Researcher: The target is a DUF1835 domain-containing protein from Enterobacter hormaechei.

Target sequence: MKKIRHVCQAGTAAERVHALTGGDVLAIADDASVGPLHDIDLPVPRLRAAFWEAVFNGDPDMAGMDWHRELGQIRYQLSILLREGDEIVIWAGHHPTEQLLRRRIHGWLQDISTPVYEVQCSTG

Starting binder: MKKTLKELYKEMKKAKSDDEVYEYYKQITKLFLKNGISNKEDKKIFIKALRYKDNYFSLFSLYNYLKQ

Modeller: All structures and binding effects here are computed predictions, not experimental findings.

Researcher: Does mutating the binder with K43→T and R51→Y help or hurt?

Modeller: It is predicted to hurt. In the starting parent's third helix, K43 hydrogen-bonds to target A54's backbone, and R51 forms salt bridges with target D59 and D61. Losing these may matter, but the design has no reliable pose.

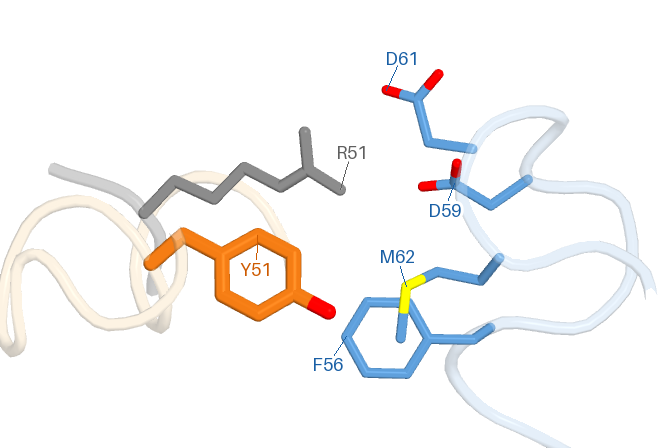
R51→Y near target F56, D59, D61 and M62, with the old side chain gray, the new orange and the target blue. In every panel, a dashed line is a polar contact in that particular model; the text goes by what most predictions agree on, which may be fewer bonds.

Researcher: Would a Y56→K design lose grip?

Modeller: No, its predicted grip stays about the same. Binder Y56, in helix 3, only grazes target Q9 through T12, and lysine finds no lasting contact. The parent stays.

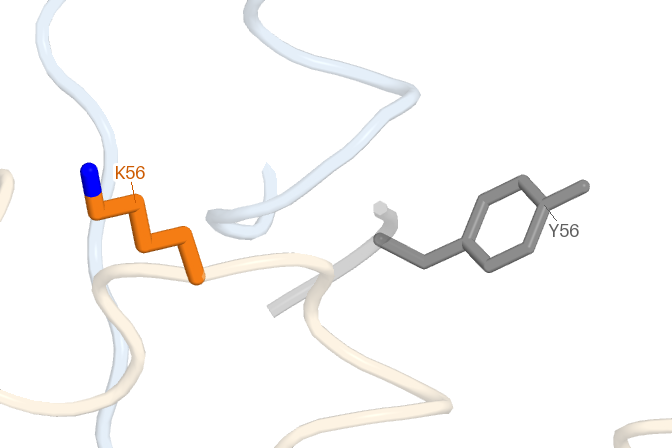
Y56→K, with no target residue close enough to draw.

Researcher: Does Y65→M leave binding unchanged?

Modeller: No, predicted binding goes up, making this the parent. The loop tyrosine skims target Q77 and methionine has no steady partner, so the benefit may be indirect. The pose shifts: binder Y22 gains packing against target T97 and binder K43 bonds to target N57's backbone, while some packing elsewhere disappears.

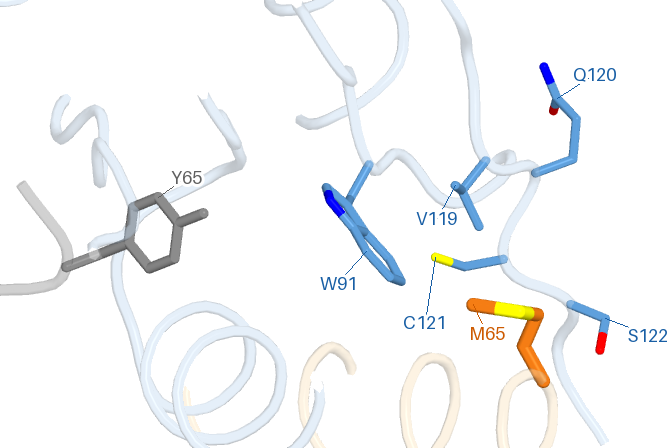
Y65→M with target W91 and V119 through S122.

Researcher: Is binding stronger or weaker with S58→H?

Modeller: Much weaker, the model predicts, with no dependable pose. This loop serine has no stable target contact to lose, so perhaps the larger ring does not fit.

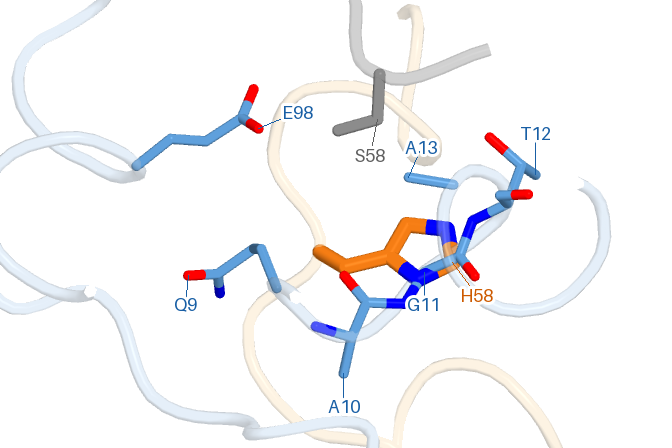
S58→H beside target Q9 through A13 and E98.

Researcher: How do D18→Q and F46→Y affect recognition of the target?

Modeller: Predicted recognition suffers badly, and the pose is uncertain. Binder D18, in helix 2, hardly meets the target, whereas F46, in helix 3, rests against target W52 and V55. A hydroxyl may suit that greasy patch poorly, though either mutation could be responsible.

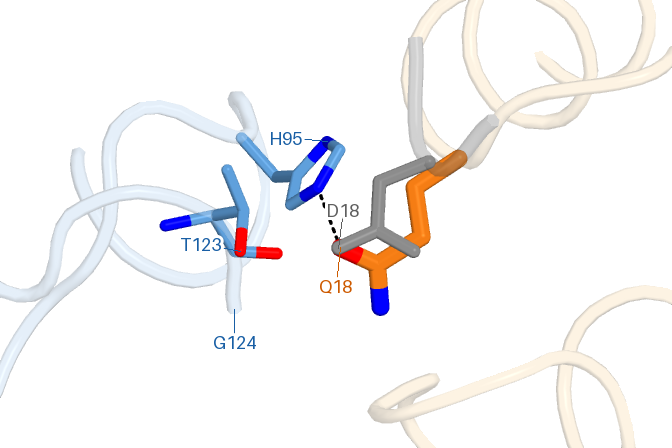
D18→Q near target H95, T123 and G124.

Researcher: Do I47→Y and S61→L help or hurt?

Modeller: They hurt greatly in the prediction, leaving no trustworthy pose. Binder I47, in helix 3, nestles against target V55, F56 and D59, while the binder's loop residue S61 has no steady partner. Tyrosine might crowd that patch, but its effect is not isolated.

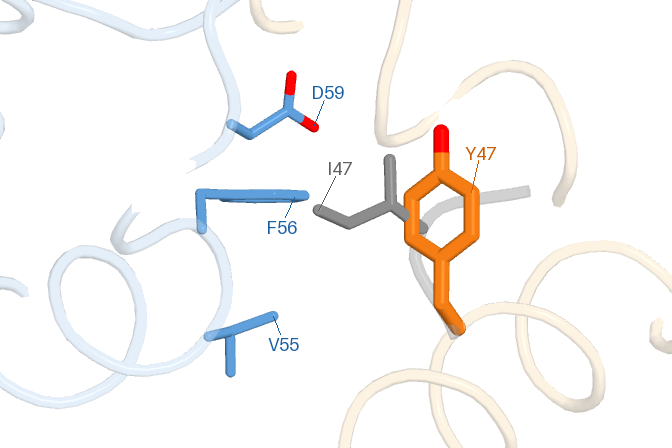
I47→Y beside target V55, F56 and D59.

Researcher: Would I37→M loosen the grip?

Modeller: Yes, the modelled grip loosens. This loop isoleucine touches target F51 and A54; methionine keeps only F51, and binder I47 loses target D59. The branched shape seems to fit better.

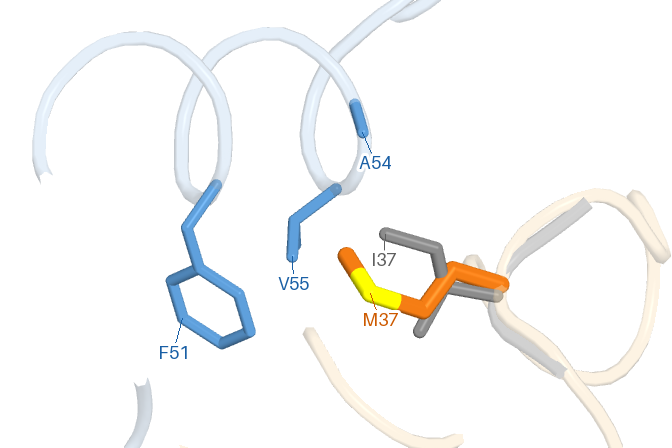
I37→M beside target F51, A54 and V55.

Researcher: Do Y22→H and Y25→R leave binding unchanged?

Modeller: No, predicted binding drops sharply, with no convincing pose. In the parent's helix 2, Y22 lies against target H95, P96 and T97 and hydrogen-bonds to S33 and T97. Binder Y25 bonds to target D31 and touches V34. The replacements may fail to reproduce that blend of packing and hydrogen bonding.

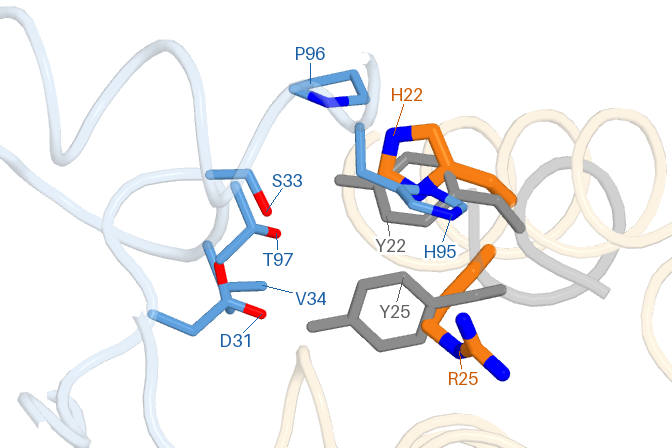
Y22→H and Y25→R with target D31, S33, V34 and H95 through T97.

Researcher: Stronger or weaker with F46→V and D54→T?

Modeller: Far weaker by prediction, and the pose is unresolved. Binder D54, in helix 3, merely brushes target T12. Valine may be too short to replace binder F46 against target W52 and V55, although the mutations cannot be separated.

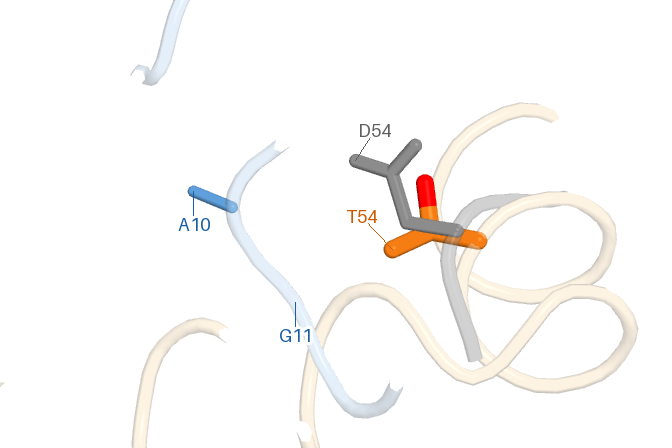
D54→T near target A10 and G11.

Researcher: What happens to recognition with D18→V and L50→E?

Modeller: It is expected to suffer severely, and no reliable pose emerges. Binder D18 only grazes target H95 and T123, but the binder's L50, in helix 3, sits against target W52. Burying a charge there is a plausible, unproven cause.

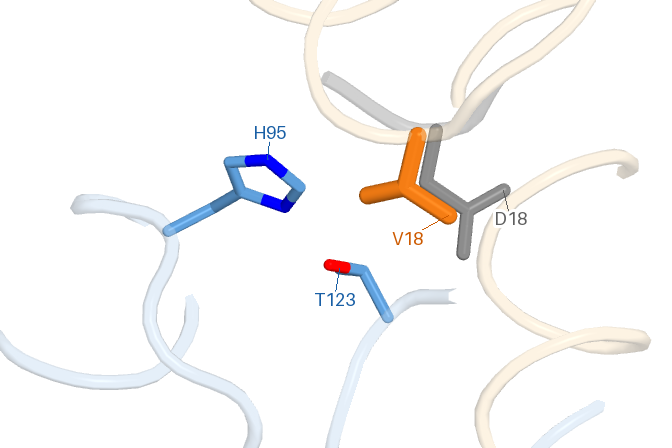
D18→V near target H95 and T123.

Researcher: Do K43→R and L59→Y help or hurt?

Modeller: They help greatly in the model, and this becomes the parent. In a shifted pose, arginine keeps lysine's bonds to the target backbone at A54 and N57 and adds V55. Where the loop leucine had no steady contact, tyrosine packs against target A13, V17, E98 and C121, hydrogen-bonds to E98, and bonds through its backbone to R16. Both mutations may contribute.

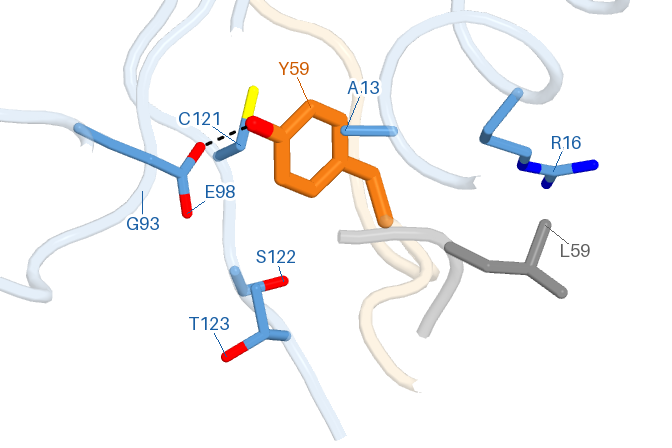
L59→Y among target A13, R16, E98 and C121.

Researcher: Would a design with Y59→L and M65→F lose grip?

Modeller: Yes, its predicted grip loosens drastically. Leucine gives up the tyrosine's network and scarcely reaches target R16. Binder M65 now lies against target V89 and V119, contacts that phenylalanine fails to keep. Either loss could matter.

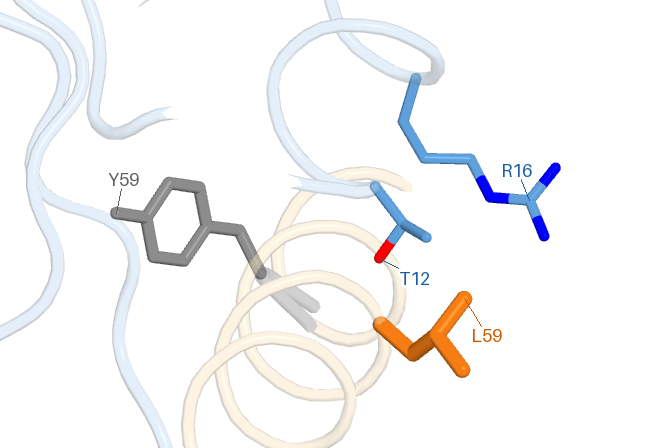
Y59→L near target T12 and R16.

Researcher: Does R51→K leave binding unchanged?

Modeller: Yes, essentially unchanged in the prediction, so the parent stays. Lysine keeps the salt bridge to target D61 but loses D59, and binder Y59 loses target V17 and E98. Retaining the positive charge may be enough.

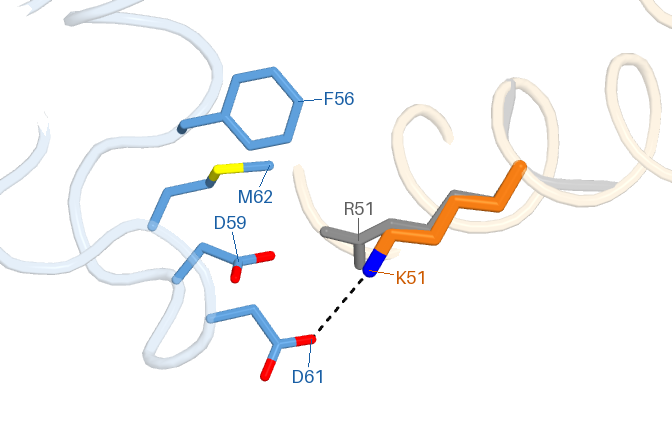
R51→K beside target F56, D59, D61 and M62.

Researcher: Which word fits binding with D18→R and Y56→F: stronger or weaker?

Modeller: Weaker, as modelled. Arginine trades aspartate's contacts with target T123 and G124 for H95 packing and an E98 salt bridge, while binder position 56 loses only a glancing touch. The pose shifts, and binder Y22 loses its hydrogen bonds to target T97, possibly outweighing the new bridge.

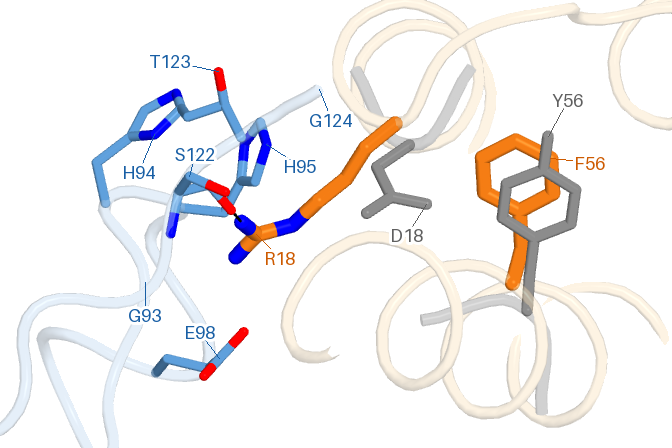
D18→R and Y56→F with target H94, H95, E98, T123 and G124.

Researcher: Help me understand how S58→G affects recognition.

Modeller: Predicted recognition improves, giving a new parent. Serine only skims the target, whereas glycine's backbone hydrogen-bonds to target T12. Having no side chain may let the loop bend closer, consistent with histidine's poor showing. As the pose shifts, binder Y25 switches its hydrogen bond from target D31 to S33.

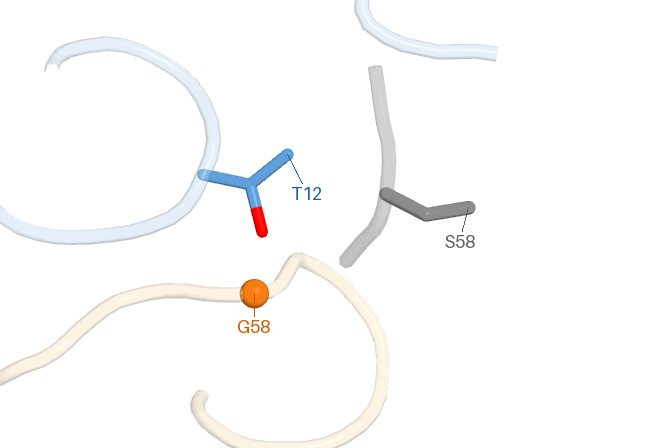
S58→G beside target T12.

Researcher: Does D18→Y help or hurt?

Modeller: Neither, by prediction, so the parent stays. A hydrogen bond to target G124's backbone gives way to packing against T123 and G124, apparently an even trade.

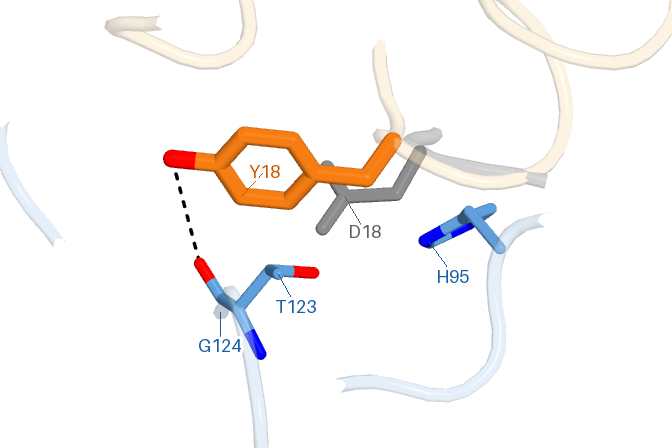
D18→Y near target H95, T123 and G124.

Researcher: Which design is best overall?

Modeller: The one carrying K43→R, S58→G, L59→Y and Y65→M, predicted to bind far better than the start, with a confidently modelled interface.

Final sequence: MKKTLKELYKEMKKAKSDDEVYEYYKQITKLFLKNGISNKEDRKIFIKALRYKDNYFGYFSLYNMLKQ

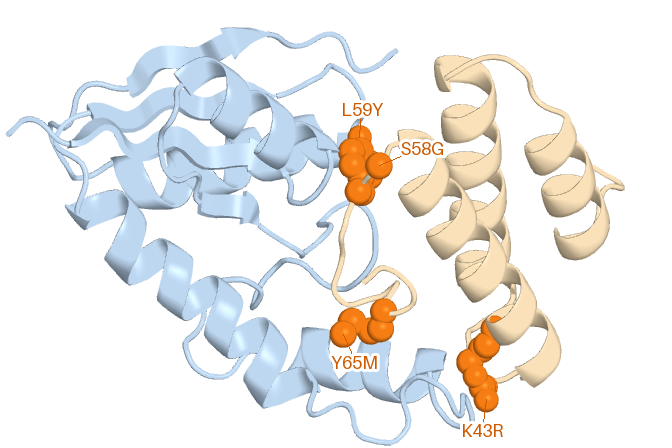
The final complex, with the target pale blue, the binder pale orange and the changed side chains as orange spheres.

Researcher: What does this target want from a binder?

Modeller: The predictions favor hydrophobic binder residues I37, F46, I47 and L50 against target F51, W52, V55 and F56. Around them, they favor a long hydrogen-bond donor at binder position 43 and a positive charge at 51, facing target D61. Binder Y22 supplies a ring and hydrogen bonds at target H95 through T97, and binder Y25 bonds to target S33.

In the binder's final loop, they favor glycine at 58, tyrosine at 59 reaching target E98, and methionine over tyrosine at 65. Binder L62 also packs into the target surface around W67 and I74.

They argue against bulk at binder position 58 and methionine at 37. More tentatively, since those mutations come in pairs, they discourage resizing F46 or I47, putting a charge at 50, or replacing the binder's tyrosines at 22, 25 and 59.